Q: The target is the MobB protein from Nostocales: MEITNNLTKRTKSIKVYLFENEKATIEEKAAATGVTASEYLRSCGLKRVLATKPSADVVTIRSAAGMAKSELMMLLHLVKETGHPQLAQPVEKAIAQVDKTIAVAFNMPLD

The starting minibinder is: MKKAKKEKKEKNKKLRRVLRKLEKRFEKKKKSWLKYFGESGSPDNQIKLVRAQYNLIEELFDEIEEILDEEEEELEEEEEEE

Predicted starting complex, target first:
């Protein structure tokens, strides 16, 4: 009946420090669902996605991507001014990739 | 007409000058960003996306340079046929 529950053993742990009332509340919630506190915490942590503040890394990346976009927009204007309108589409494609990089890097959940 | 050829040479020289400045700036930023992402422990998909961005930009610069080189050769040939 329960043969498959031992196929893979969990070998890593995280220590969580709690006030007494926090520990009691978590234990009550786990018991209400019929699981151990460890299983309860693991399930909640694996399924929940928390919003994060932008880090200094994110701010720095956003600034550099904005400068890259600004320089490519200047190039777009220049290729038109210098009589190379056929280059506008490739430059616009590069600008779109910069925009995609910004959107994906800052809006994606953690993988 | 010679006036039109002179204007085209000047416009192409301006574009090439700006392109070379942009190439230097982007190469410097590419190195800085790839080092920064490697040291920060950023996710692999973000690193790949930034690398793809710079690959596309480098291909764009190569395309522009190739066109300018072809146009310069055409102008030189026309001057020799005078």
């Amino acid at each position: 009946m329960e043969i498959t529950n031992n196929l893979t053993k969990r070998t890593k742990s995280i220590k969580v420090y709690l006030f007494e009332n926090e520990k009691a509340t978590i234990e009550e919630k786990a018991a209400a669902t019929g699981v151990t506190a460890s299983e309860y915490l693991r399930s909640c942590g694996l399924k929940r996605v928390l919003a994060t503040k932008p880090s200094a890394d994110v701010v720095t990346i956003r600034s550099a991507a904005g400068m890259a976009k600004s320089e490519l927009m200047m190039l777009l204007h220049l290729v038109k001014e210098t009589g190379h309108p056929q280059l506008a589409q490739p430059v616009e494609k590069a600008i779109a990739q910069v925009d995609k990089t910004i959107a994906v890097a800052f809006n994606m959940p953690l993988d | 007409m010679k006036k039109a050829k002179k204007e085209k040479k000047e416009k192409n020289k301006k574009l090439r000058r700006v392109l070379r400045k942009l190439e230097k700036r982007f190469e410097k930023k590419k190195k800085s960003w790839l080092k920064y992402f490697g040291e920060s422990g950023s996710p692999d998909n973000q690193i790949k996306l930034v690398r793809a961005q710079y690959n596309l930009i480098e291909e764009l610069f190569d395309e522009i340079e190739e066109i300018l080189d072809e146009e310069e050769e055409e102008l030189e040939e026309e001057e020799e046929e005078e």

A: All structures and binding effects here are computed rather than measured, and may be mistaken.

Q: Binder Lys11 rests against target Thr82, and binder Asn12 hydrogen-bonds to target His84. Does K11R/N12W push predicted affinity up or down?

A: Far down, with no reliable placement of the binder. Tryptophan may be too bulky beside the target's His84 loop, though either substitution could be responsible.

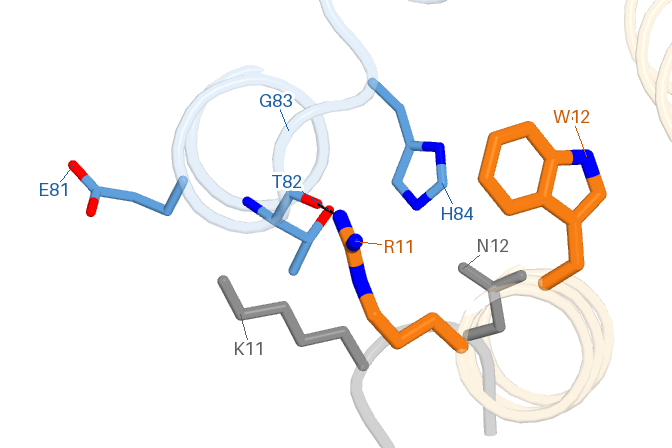
K11R/N12W near target Thr82 and His84, with old side chains gray, new ones orange and target residues blue. Throughout, dashed lines are the polar contacts of just the one model drawn; some don't hold up in repeat predictions, and the text doesn't count them.

Q: Binder Lys8 has no lasting target contact, while Gln53 touches target Gln97 and Val98 and hydrogen-bonds to Thr101. Does K8T/Q53S give better predicted affinity than the starting design?

A: No, much poorer. Thr8 makes no lasting contact either. Ser53 keeps the hydrogen bond but loses the packing, suggesting that reach matters here.

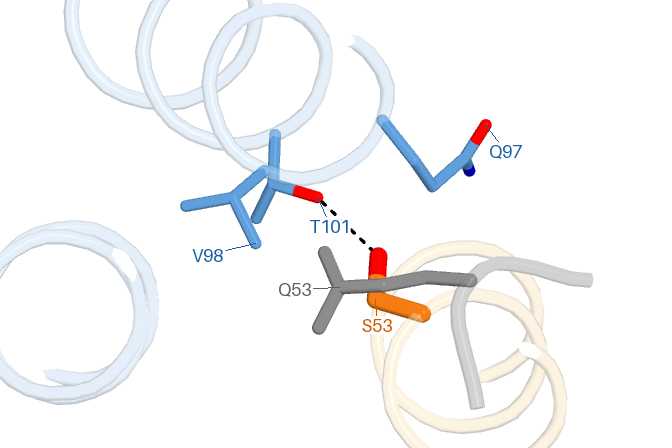
Q53S beside target Gln97, Val98 and Thr101.

Q: Binder Leu49 lies against target Thr101 and Val104, and binder Leu68 grazes target His84. Could L49M/L68M boost binding?

A: No, predicted binding falls sharply, and the complex is too uncertain for contacts to explain why.

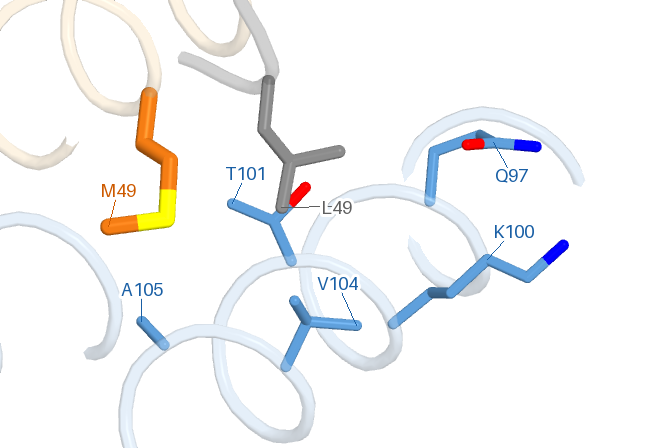
L49M near target Thr101 and Val104.

Q: Binder Phe26 meets target Ala68, Glu71 and Leu72, and binder Lys11 meets target Thr82. Which way does K11I/F26S move predicted affinity?

A: Steeply down, leaving no dependable binding arrangement. Serine probably cannot cover the largely nonpolar patch under the ring, although Ile11 may also contribute.

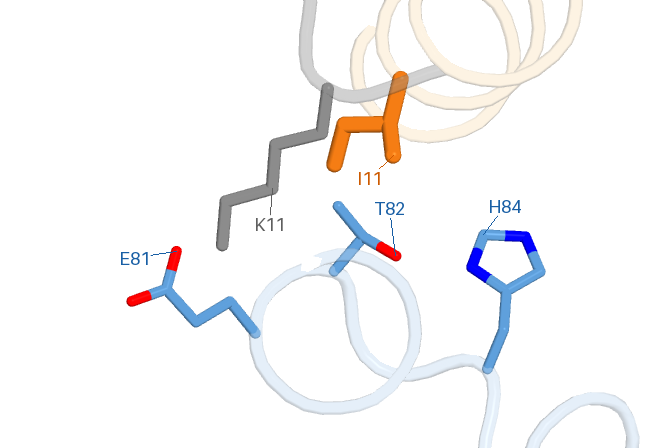
K11I near target Glu81, Thr82 and His84.

Q: Binder Leu15 nestles among target Leu78, Val79, Thr82 and His84, while binder Phe61 brushes target Leu75. Is L15W/F61I expected to bind better than the starting design?

A: No, far worse, and its position is unresolved. Tryptophan may overfill the leucine's niche, or Ile61 may disturb the binder's own packing.

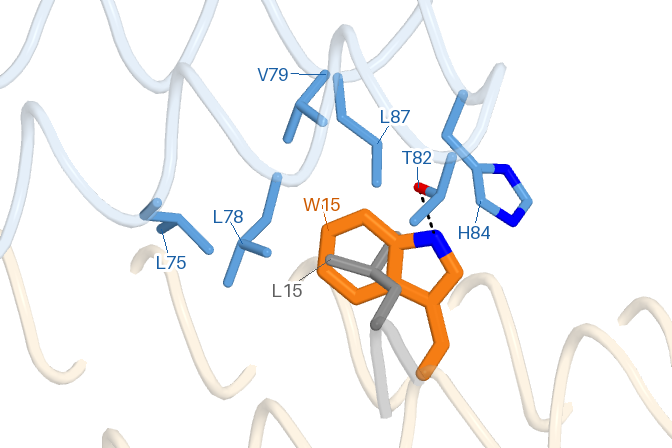
L15W among target Leu78, Val79, Thr82 and His84.

Q: Could K11I/Q53Y strengthen binding? It replaces the binder's contacts with target Thr82 and with Gln97, Val98 and Thr101.

A: No, it is predicted to weaken binding greatly, with no trustworthy complex. A rigid ring may fit poorly at 53, but every mutant so far that replaces Lys11 also fares badly.

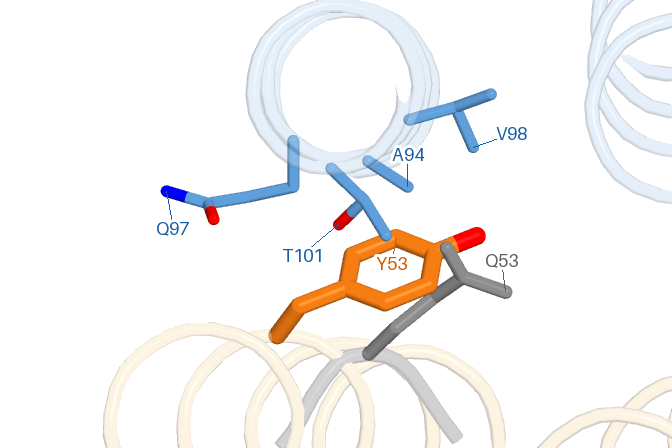
Q53Y near target Ala94, Gln97, Val98 and Thr101.

Q: Binder Phe37 touches target Ile61, and binder Glu63 touches target Leu87. Does F37A/E63L raise or lower predicted affinity?

A: Neither, it seems. Ala37 loses contact, while Leu63 covers target Leu87 and Pro90. A loss and a gain may cancel, and the starting design remains the current lead.

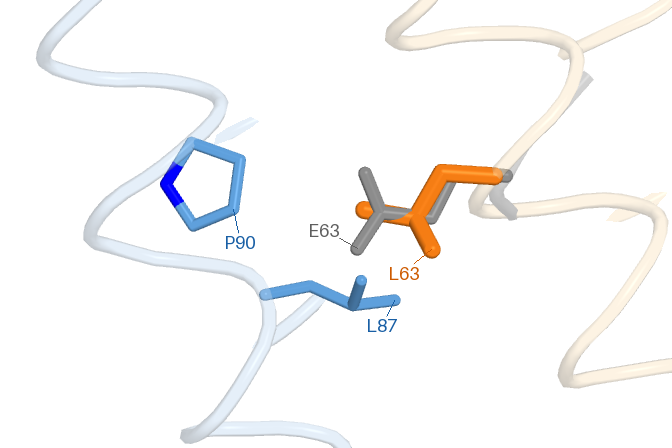
E63L beside target Leu87 and Pro90.

Q: Binder Gln53 packs and hydrogen-bonds around target Thr101, and Glu63 lies against target Leu87. Does Q53M/E63L have better affinity than the current lead?

A: Yes, better predicted affinity, so it becomes the current lead. Met53 gives up the hydrogen bond and touches target Ala65, Val98 and Thr101, while Leu63 again adds Pro90. A flexible nonpolar chain may fit where serine is short and tyrosine bulky, and leucine plausibly suits its greasy neighbors better than a charge does. Neither substitution is tested alone.

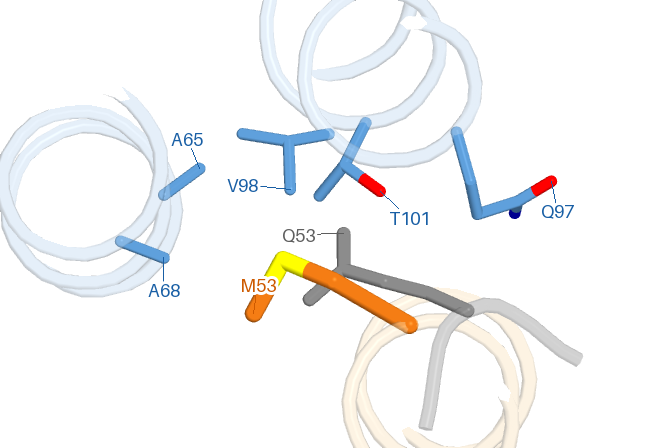
Q53M near target Ala65, Val98 and Thr101.

Q: Binder Leu15 sits by target Leu78 and Val79, and the binder's Glu71 hydrogen-bonds to target His84. Could L15Q/E71Q boost binding?

A: No, a large drop is predicted, without a credible docked structure. Glutamine may be too polar at 15, just as tryptophan may be too large, but losing the charge at 71 could also matter.

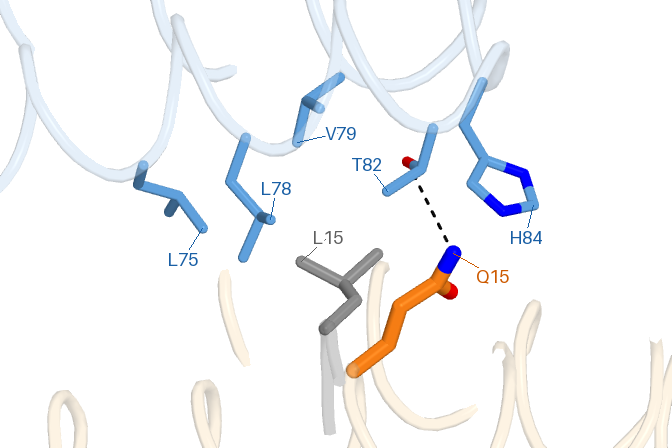
L15Q among target Leu78, Val79, Thr82 and His84.

Q: Binder Lys29 leans on target Met67, and binder Ile67 on target Leu87. Does K29R/I67T send predicted affinity up or down?

A: Up, and both substitutions join the current lead. Arg29 lies against target Ala64 and Ala68, hydrogen-bonds to the Ala64 backbone and forms a salt bridge with target Glu71. Thr67 only skims target His84, Gln86 and Leu87. Contacts shift elsewhere too, with binder Trp33 reaching target Ala65 and Phe106. Arginine's branched, charged tip is a plausible source of the gain, though its effect is not isolated.

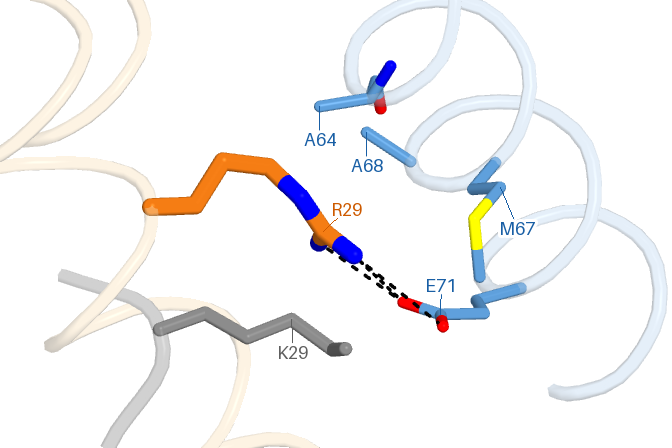
K29R beside target Ala64, Met67, Ala68 and Glu71.

Q: Binder Ser40 and Glu74 have no persistent target contacts. Does S40F/E74R improve on the current lead's predicted affinity?

A: No, it is about equal. Neither new side chain engages the target, which probably explains the indifference.

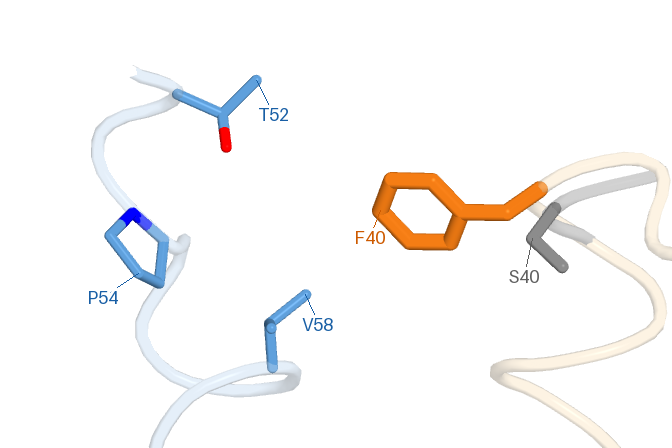
S40F with target Thr52, Pro54 and Val58.

Q: Binder Lys14 touches target Leu78, and binder Gln46 touches target Ala105. Could K14R/Q46K tighten binding?

A: No, predicted binding stays level. Both contacts persist, and Arg14 adds a salt bridge to target Glu81, perhaps too exposed to water to pay off.

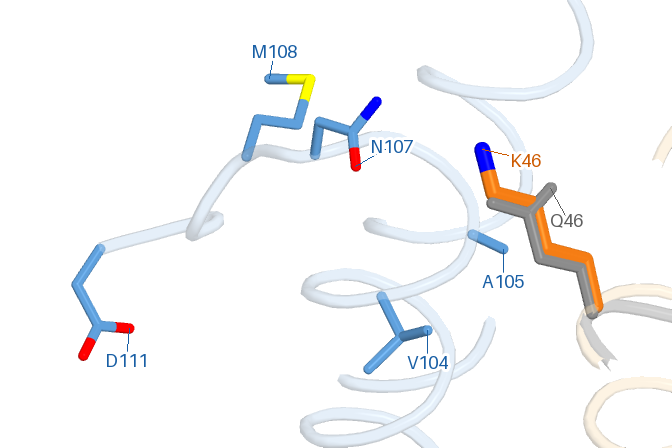
Q46K near target Val104, Ala105 and Asp111.

Q: Binder Asp44 makes no lasting contact, while Leu49 now lies across target Lys100, Thr101 and Val104. Where does D44Q/L49A take predicted affinity?

A: In neither direction. Gln44 stays clear of the target. Ala49 still touches Val104 and makes a backbone hydrogen bond to Thr101. Binder Gln46 also reaches Val104, possibly compensating for the smaller side chain.

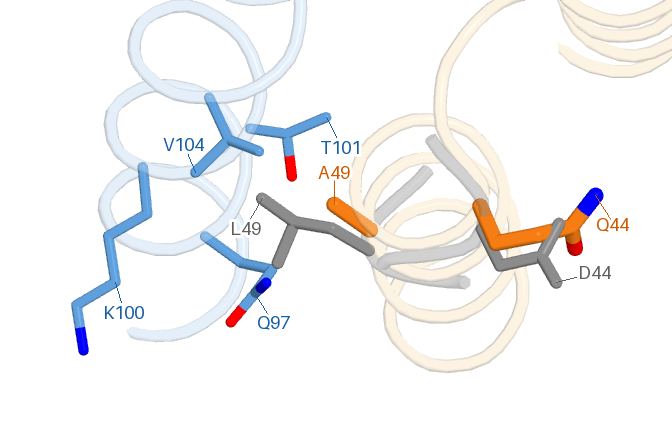
D44Q/L49A with target Gln97, Lys100, Thr101 and Val104.

Q: K14R/L49A alters the binder's contacts with target Leu78 and with Lys100, Thr101 and Val104. Is its predicted affinity better than the current lead's?

A: No, about the same. The Arg14 salt bridge and Ala49 contacts recur, and binder Gln46 hydrogen-bonds to the target's Val104 backbone. Position 49 apparently does not need leucine's bulk.

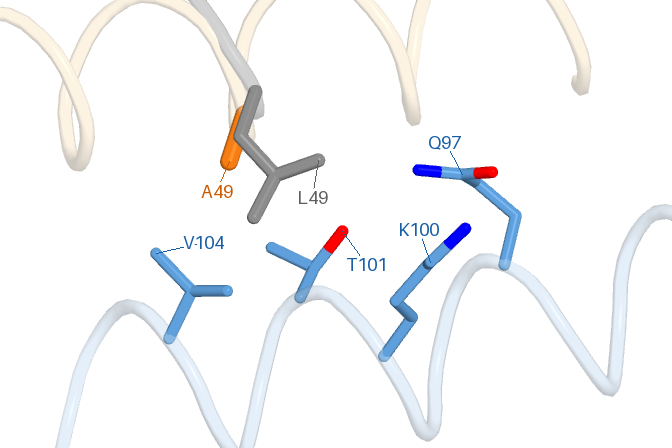
L49A near target Lys100, Thr101 and Val104.

Q: Binder Gln46 meets target Ala105, and binder Ile64 meets target Leu75 and Leu87. Could Q46K/I64V boost binding?

A: No, it is expected to hold steady. Lys46 keeps Ala105, while the shorter Val64 keeps only Leu87. Binder Thr67 settles against Leu87, perhaps offsetting the loss.

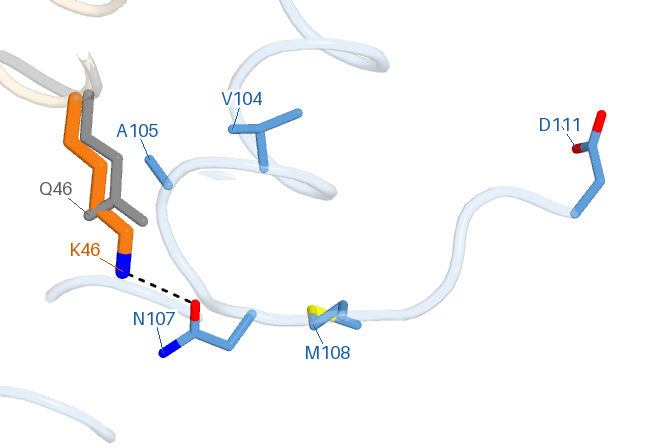
Q46K beside target Val104, Ala105 and Asn107.

Q: Binder Asn12 hydrogen-bonds to target His84, and Phe37 now rests on target Ala105 and Phe106. Does N12Y/F37L move predicted affinity up or down?

A: Far down. Tyr12 touches His84 without the hydrogen bond, and Leu37 loses steady contact. An earlier mutant tolerates Ala37, while Trp12 also accompanies a large drop, so suspicion falls on bulk at 12. However, Phe37 has different neighbors in this lead and may matter more.

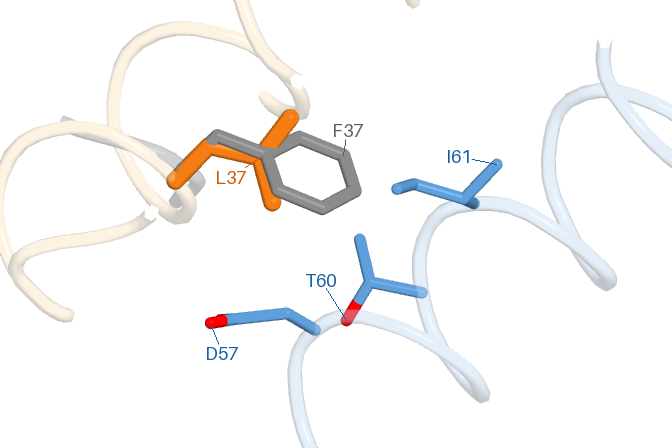
F37L with target Asp57, Thr60 and Ile61, the old binder overlaid on the new pose.

Q: Which design comes out best overall?

A: The one carrying K29R/Q53M/E63L/I67T, predicted to bind far better than the start, with a confidently modelled interface: MKKAKKEKKEKNKKLRRVLRKLEKRFEKRKKSWLKYFGESGSPDNQIKLVRAMYNLIEELFDLIEETLDEEEEELEEEEEEE

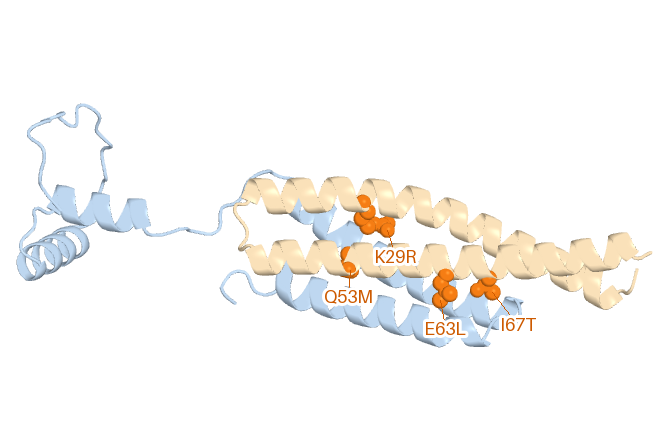
The final complex, with the target pale blue, the binder pale orange and changed side chains as orange spheres.

Q: What does this target want from a binder?

A: The predictions favor two helices laying nonpolar side chains along the target's helices. On the first, Leu15 fits by target Leu78 and Val79, Phe26 covers Ala68 and Leu72, and Trp33, Tyr36 and Phe37 cover the patch around Ile61 and Phe106. On the second, they favor flexible methionine at 53 against target Val98 and Thr101, and leucines at 60 and 63 around Pro90.

Polar contacts complete the modelled interface: binder Arg25 and Arg29 pair with target Glu71, while binder Asn12 and Glu71 hydrogen-bond to target His84. Binder positions 14, 40, 44, 46, 49 and 74 tolerate some change without predicted gain.

As all the evidence comes from paired substitutions, the cautions are tentative. The predictions disfavor replacing Lys11, large rings at 12, 15 or 53, polar residues at 15 or 26, and shortening 53 to serine.